Target, a PIN domain-containing protein from Cyanophyceae: MTIPLRCVVDTSVCIKYFISDPLTSKVNQLFDHLANPQTEMFVPDLFYIECANALWKYVRARMYTGAEVQADLATLKAFPLRVVSTADLMADAVAIALNYGISAYDGSM

Starting binder, a nanobody (VHH): QLQLVESGGGLVQAGGSMRLSCAASRNVFYGGAGWHRQAPGKQRELVAKIRRGKTNYADSVKGRFTISRDNTKNTVYLQMNSLKVEDTAVYYCAAFDSDDVDLYWGQGTQVTVSS

The site was mostly helical. The binder's CDR3 lay against target residues from Thr11 to Asp21 and from Ala54 to Tyr58, with its Phe96 on a hydrophobic patch. CDR1 met the target's Ser20 to Pro22 loop, while CDR2 and part of the framework met the stretch from Ala61 to Glu68.

Numbering is sequential along each chain and follows no antibody scheme. All structures and effects here were computed, not measured. Every mutation was in the binder, and each mutant was compared with the best design so far, called the template.

S98Q replaced a CDR3 serine that rested against target Lys16, bonded to it through the backbone, and hydrogen-bonded to target Asp21. The predicted effect on binding was unfavorable. The mutant could not be placed reliably, so its contacts were unknown, but glutamine may have been too long for the spacing that suited serine.

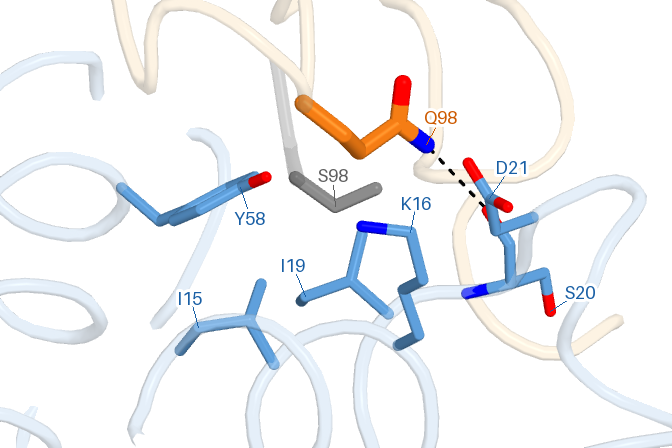
S98Q near target Lys16 and Asp21, with the old side chain in gray, the new one in orange and the target's residues in blue. Throughout, dashed lines are the polar contacts of just the one model drawn; the text follows the consensus of the predictions, so the two can differ.

N27F, K49E and A94R went in together. Asn27 in CDR1 had touched target Pro22, Lys49 in CDR2 had bonded to the backbone of target Arg62 and leaned on Met63, and Ala94 in CDR3 had grazed that same methionine. Against the template, the computed outcome was a loss. No dependable complex emerged. Glutamate cannot donate a hydrogen bond to a backbone carbonyl as lysine can, which may have contributed, though no single mutation could be blamed.

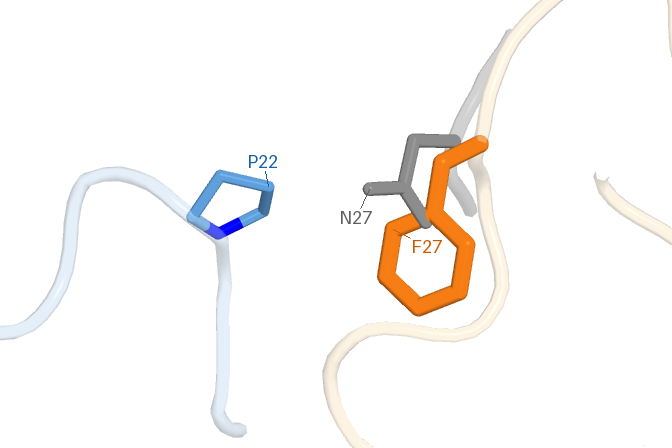
N27F beside target Pro22, with the mutant laid onto the template's pose.

V101N put a polar amide in place of a CDR3 valine that sat against target Thr11, Ser12 and Ala54. Basically, it pushed predicted binding downward. The asparagine's position was uncertain. A plausible reason was that tucking an amide against these helices cost it bonds to water without supplying good replacements.

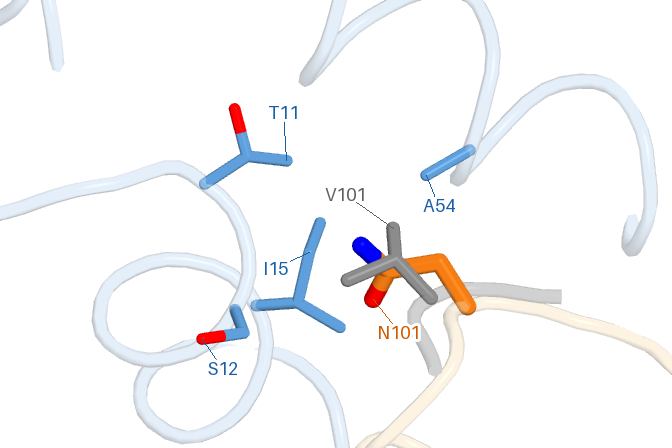
V101N among target Thr11, Ser12, Ile15 and Ala54.

A94F enlarged the alanine at the base of CDR3, which only just reached target Met63. With A94F, the modelled affinity for the target fell. There was no trustworthy pose to inspect, but the ring may have needed more room than was available beside the target loop.

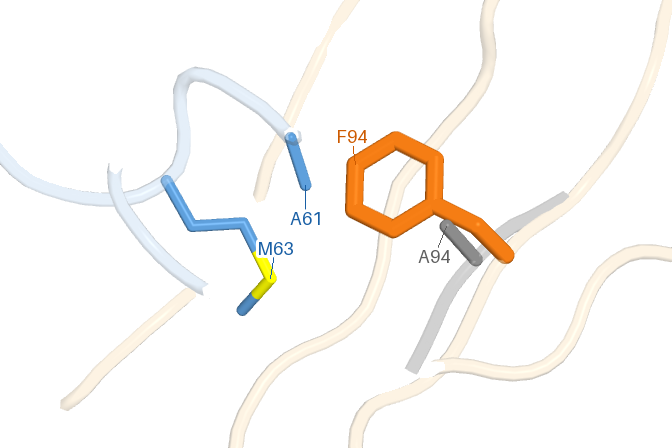
A94F next to target Ala61 and Met63.

R52K changed a CDR2 arginine that hydrogen-bonded to the backbone of target Phe18 and formed a salt bridge with target Glu68. Engagement with the target was predicted to intensify, and this mutant became the template. Lys52 merely brushed Glu68, while binder Leu103 picked up contact with target Lys57. The contacts did not readily explain the gain, since the arginine's polar interactions had disappeared.

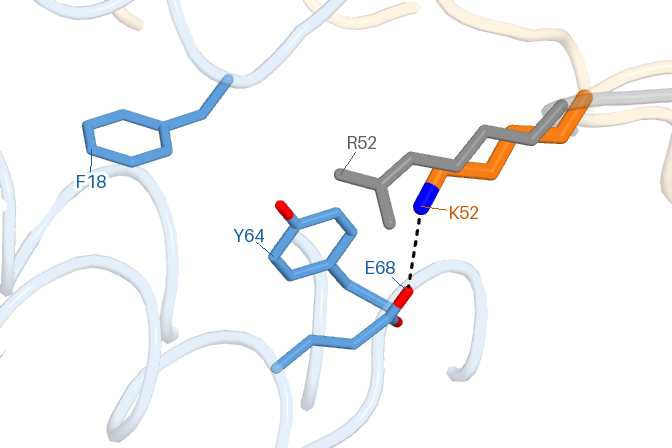
R52K with target Phe18, Tyr64 and Glu68.

S98G removed the side chain of binder Ser98, which still touched target Lys16 and bonded to Asp21. For predicted binding, this was strongly unfavorable. No clear binding arrangement was found. Glycine lacks the hydroxyl and allows more backbone motion, so it may have both cost the bond to Asp21 and loosened CDR3.

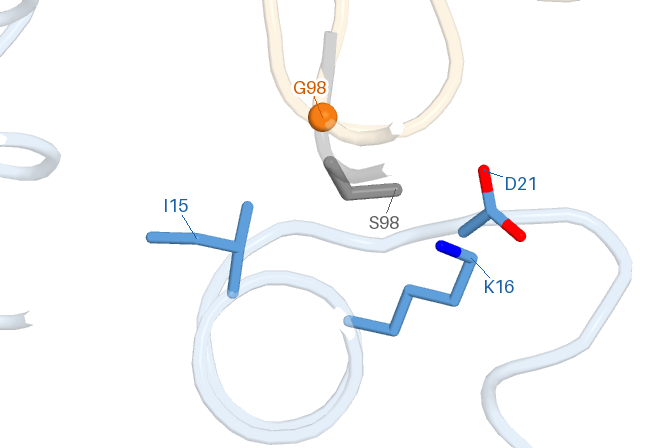
S98G near target Ile15, Lys16 and Asp21.

Y30W, D99Y and D102F each introduced a large aromatic side chain. Tyr30 in CDR1 had lain across target Ser20, Asp21 and Pro22, while Asp99 and Asp102 in CDR3 had formed salt bridges with target Lys16 and Lys57, respectively. Relative to the template, the modelled outcome was a large loss. The complex was too uncertain to read. Removing the acidic partners of both lysines was a reasonable suspect, but it could not be separated from the added bulk.

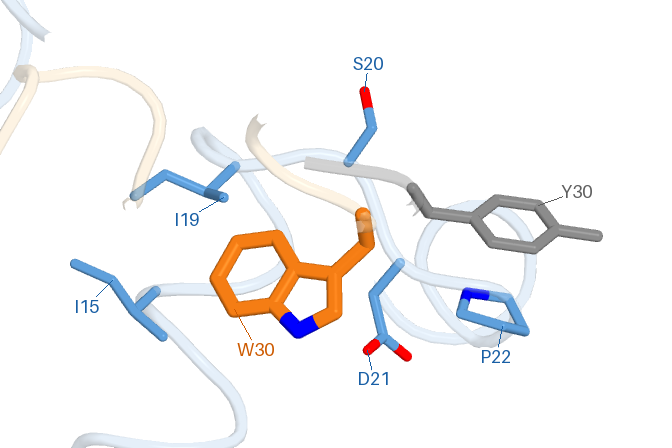
Y30W by target Ser20, Asp21 and Pro22, with the mutant superimposed on the template's pose.

Another mutant combined Y30G, G34D and L103R. Tyr30 had covered the target's Ser20 to Pro22 loop, Gly34 in CDR1 had skimmed target Met63, and Leu103 in CDR3 had rested on target Lys57 and Tyr58. Together, these mutations pushed computed binding far downward. New contacts could not be assigned. Possible causes included lost packing at position 30, a charge in a tight space at 34, and repulsion between the new arginine and target Lys57.

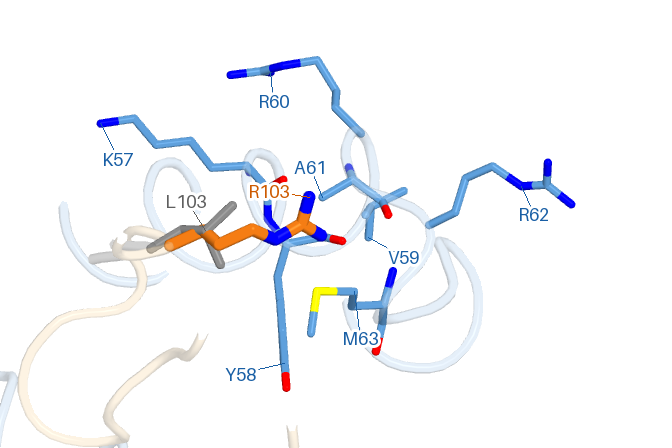
L103R near target Lys57, Tyr58 and Ala61, with the mutant overlaid on the template's pose.

R51L, D99S and V101I came as a set. Arg51 in CDR2 had lain against target Tyr64, hydrogen-bonded to it and formed a salt bridge with Glu68. Binder Asp99 had paired with target Lys16, though close to the like-charged Asp21, and Val101 had touched target Thr11, Ser12 and Ala54. With these mutations, predicted affinity fell.

Leu51 settled against target Ile19, Tyr58 and Tyr64, and Ser99 made no consistent contact. Ile101 met target Thr11, Ile15 and Ala54 and made a backbone hydrogen bond to Lys57. Other contacts shifted too, with binder Phe96 leaving target Ile15, for example. The new hydrophobic packing apparently did not make up for the lost salt bridges.

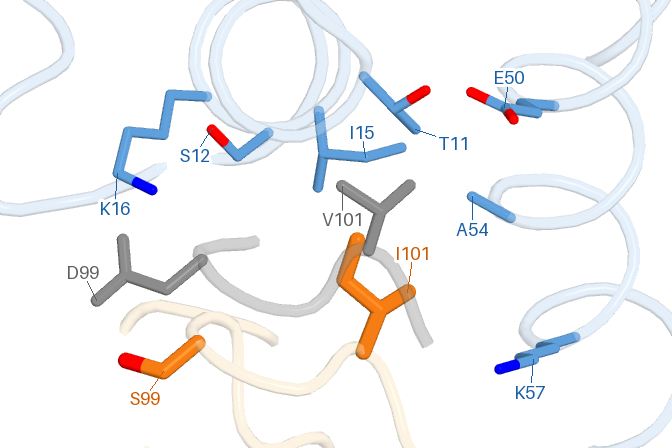
V101I and D99S with target Thr11, Ile15, Lys16, Ala54 and Lys57.

R51S changed only the arginine that engaged target Tyr64 and Glu68. This mutant's engagement with the target was expected to fade. Ser51 bonded to the backbone of target Met63 and binder Lys52 came against Tyr64, while binder Leu103 lost target Lys57. Serine was probably too short, as well as uncharged, to stand in for arginine at Glu68.

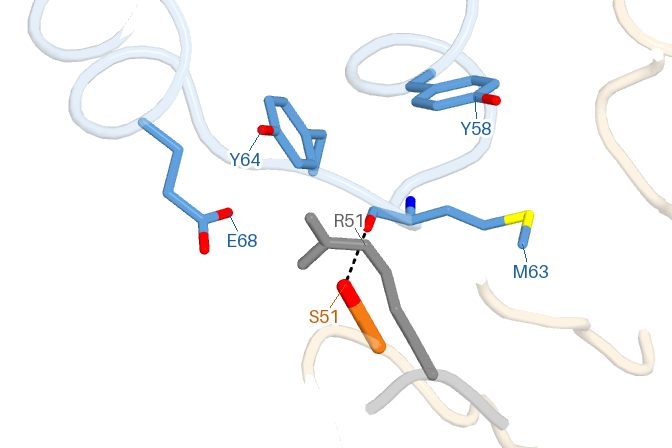
R51S amid target Tyr58, Met63, Tyr64 and Glu68.

Y30I swapped the CDR1 ring lying on target Ser20, Asp21 and Pro22 for a branched aliphatic side chain. The predicted effect was favorable, and Y30I joined R52K in the template. Ile30 kept Ser20 and Asp21 but no longer reached Pro22. This suggested that a ring was unnecessary here, although the contacts did not show why isoleucine did better.

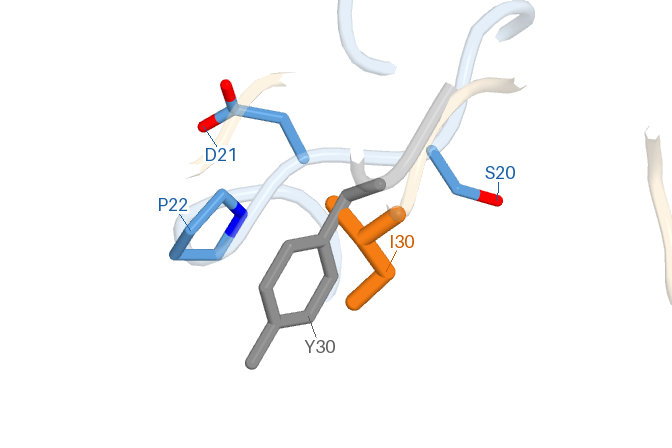
Y30I against target Ser20, Asp21 and Pro22.

S98E placed an acid where the binder's serine touched target Lys16 and bonded to Asp21. Compared with the template, the computed outcome was a large loss. The prediction gave no reliable pose. Glutamate could in principle pair with Lys16, but its length and repulsion from Asp21 probably outweighed that attraction.

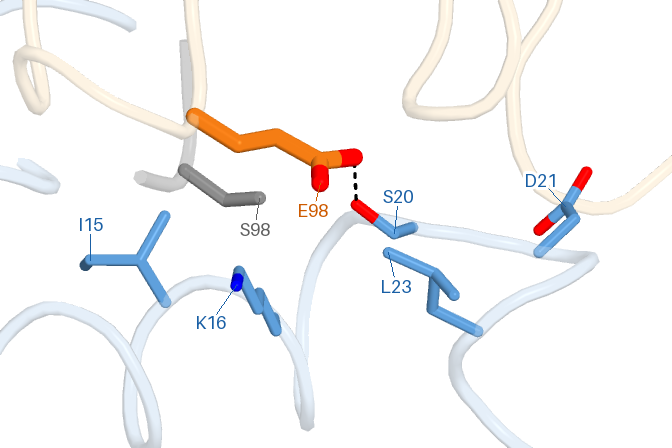
S98E near target Lys16, Ser20 and Asp21.

R51N shortened the CDR2 arginine, which in this template lay against target Tyr58 and Tyr64, bonded to the Met63 backbone and paired with Glu68. Basically, it sent modelled binding downward. Asn51 made only glancing contact with Tyr58, Met63 and Tyr64. As with serine, polarity alone seemed a poor substitute for reach and positive charge.

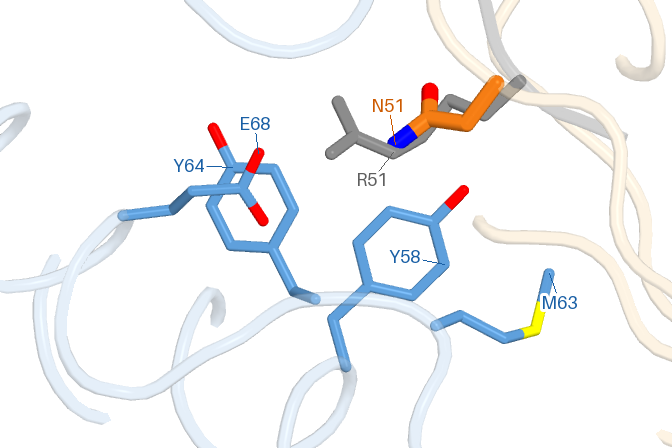
R51N with target Tyr58, Met63, Tyr64 and Glu68.

I30G, R51I and D99S altered all three CDRs. Ile30 had touched target Ser20 and Asp21, Arg51 had engaged target Tyr58, Met63, Tyr64 and Glu68, and Asp99 had paired with target Lys16. With this combination, predicted affinity fell sharply. The binder had no well-defined position on the target. The loss of CDR1 packing may have compounded that of the salt bridges, but their shares were unknown.

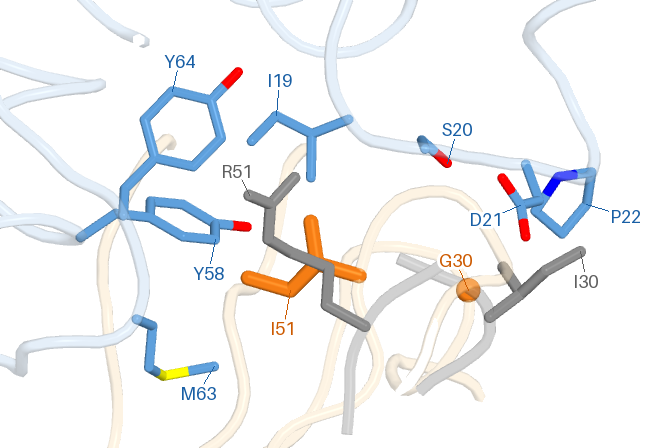
R51I and I30G with target Ser20, Asp21, Tyr58, Met63 and Tyr64.

I30Y, G31D and K52R restored two starting residues and added an aspartate to CDR1. Ile30 had rested on target Ser20 and Asp21, Gly31 had used its backbone to bond to target Ser20 and Tyr58, and Lys52 had grazed target Glu68. Engagement was predicted to intensify, and all three mutations were carried into the template.

Asp31 kept the backbone pairing with target Ser20, made a further hydrogen bond to that residue's backbone, bonded to Tyr58 and nestled against Ile19 and Ser20. Tyr30 regained target Pro22, and Arg52 regained the backbone of target Phe18. Elsewhere, binder Val101 reached target Ile15, Asn27 left target Pro22, and Arg51 gave up target Tyr58 and Met63. The aspartate probably helped by bridging the target's loop and the helix bearing Tyr58 with a side chain, which glycine lacked.

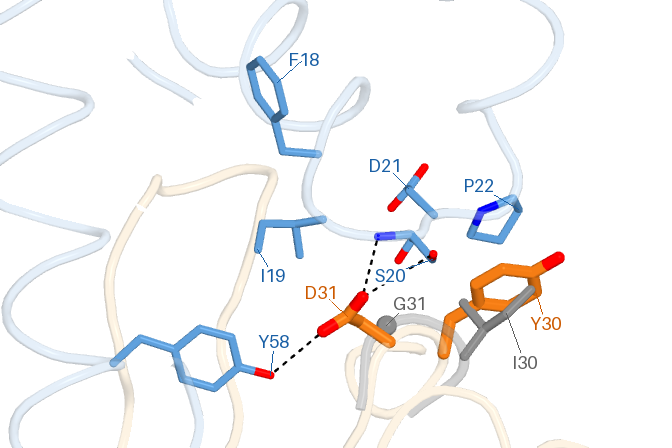
G31D and I30Y beside target Ile19, Ser20, Asp21, Pro22 and Tyr58.

R52N replaced the restored arginine, which bonded to the backbone of target Phe18. It had essentially no effect on predicted binding, so the template kept Arg52. Asn52 had no persistent contact with the target, suggesting that the bond to Phe18 contributed little in this setting.

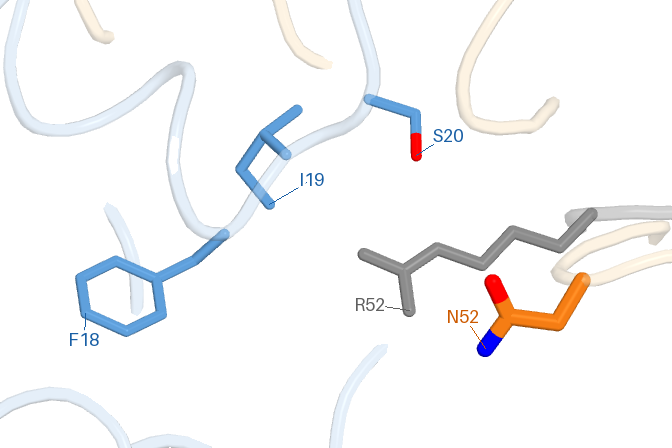
R52N near target Phe18, Ile19 and Ser20.

The best design overall was the mutant made with I30Y, G31D and K52R: QLQLVESGGGLVQAGGSMRLSCAASRNVFYDGAGWHRQAPGKQRELVAKIRRGKTNYADSVKGRFTISRDNTKNTVYLQMNSLKVEDTAVYYCAAFDSDDVDLYWGQGTQVTVSS

Because positions 30 and 52 had returned to their starting residues, it differed from the start only by G31D. That comparison isolated the aspartate as the source of a large predicted improvement over the start, although the modelled interface was only moderately confident.

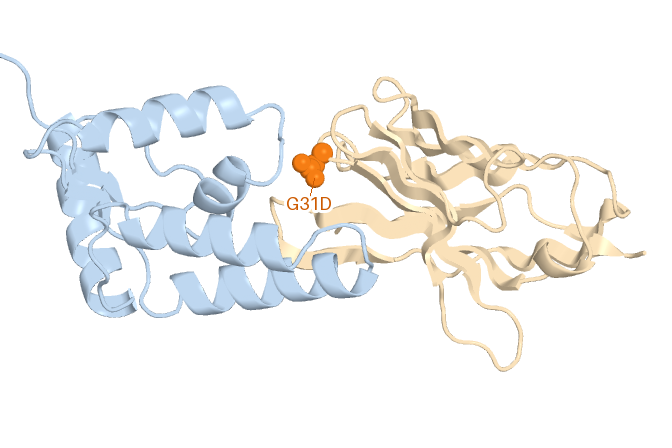
The whole final complex, with the target in pale blue, the binder in pale orange and the G31D side chain as orange spheres.

Overall, the predictions favored a binder with well-placed polar groups around a hydrophobic center. The best-supported choices were Asp31 between target Ser20 and Tyr58, a long, positive Arg51 reaching target Tyr64 and Glu68, the small hydroxyl of Ser98 at target Asp21, and a nonpolar Val101 against the target's Thr11 to Ile15 helix. Binder position 30 accepted tyrosine or isoleucine, and position 52 was tolerant.

The favored design also kept Asp99 and Asp102 opposite target Lys16 and Lys57, and Leu103 on target Lys57 and Tyr58, though these were only changed in combinations. Binder Phe96 covered target Ile15, Ile19, Ala54, Leu55 and Tyr58, while framework His36, Leu46 and Trp105 met target Ala61 to Met63, but their importance went untested. The predictions argued against glycine or longer side chains at binder position 98, shorter neutral residues at 51, a bulky ring at 94, a polar amide at 101, and combinations that stripped the target's lysines of their acidic partners.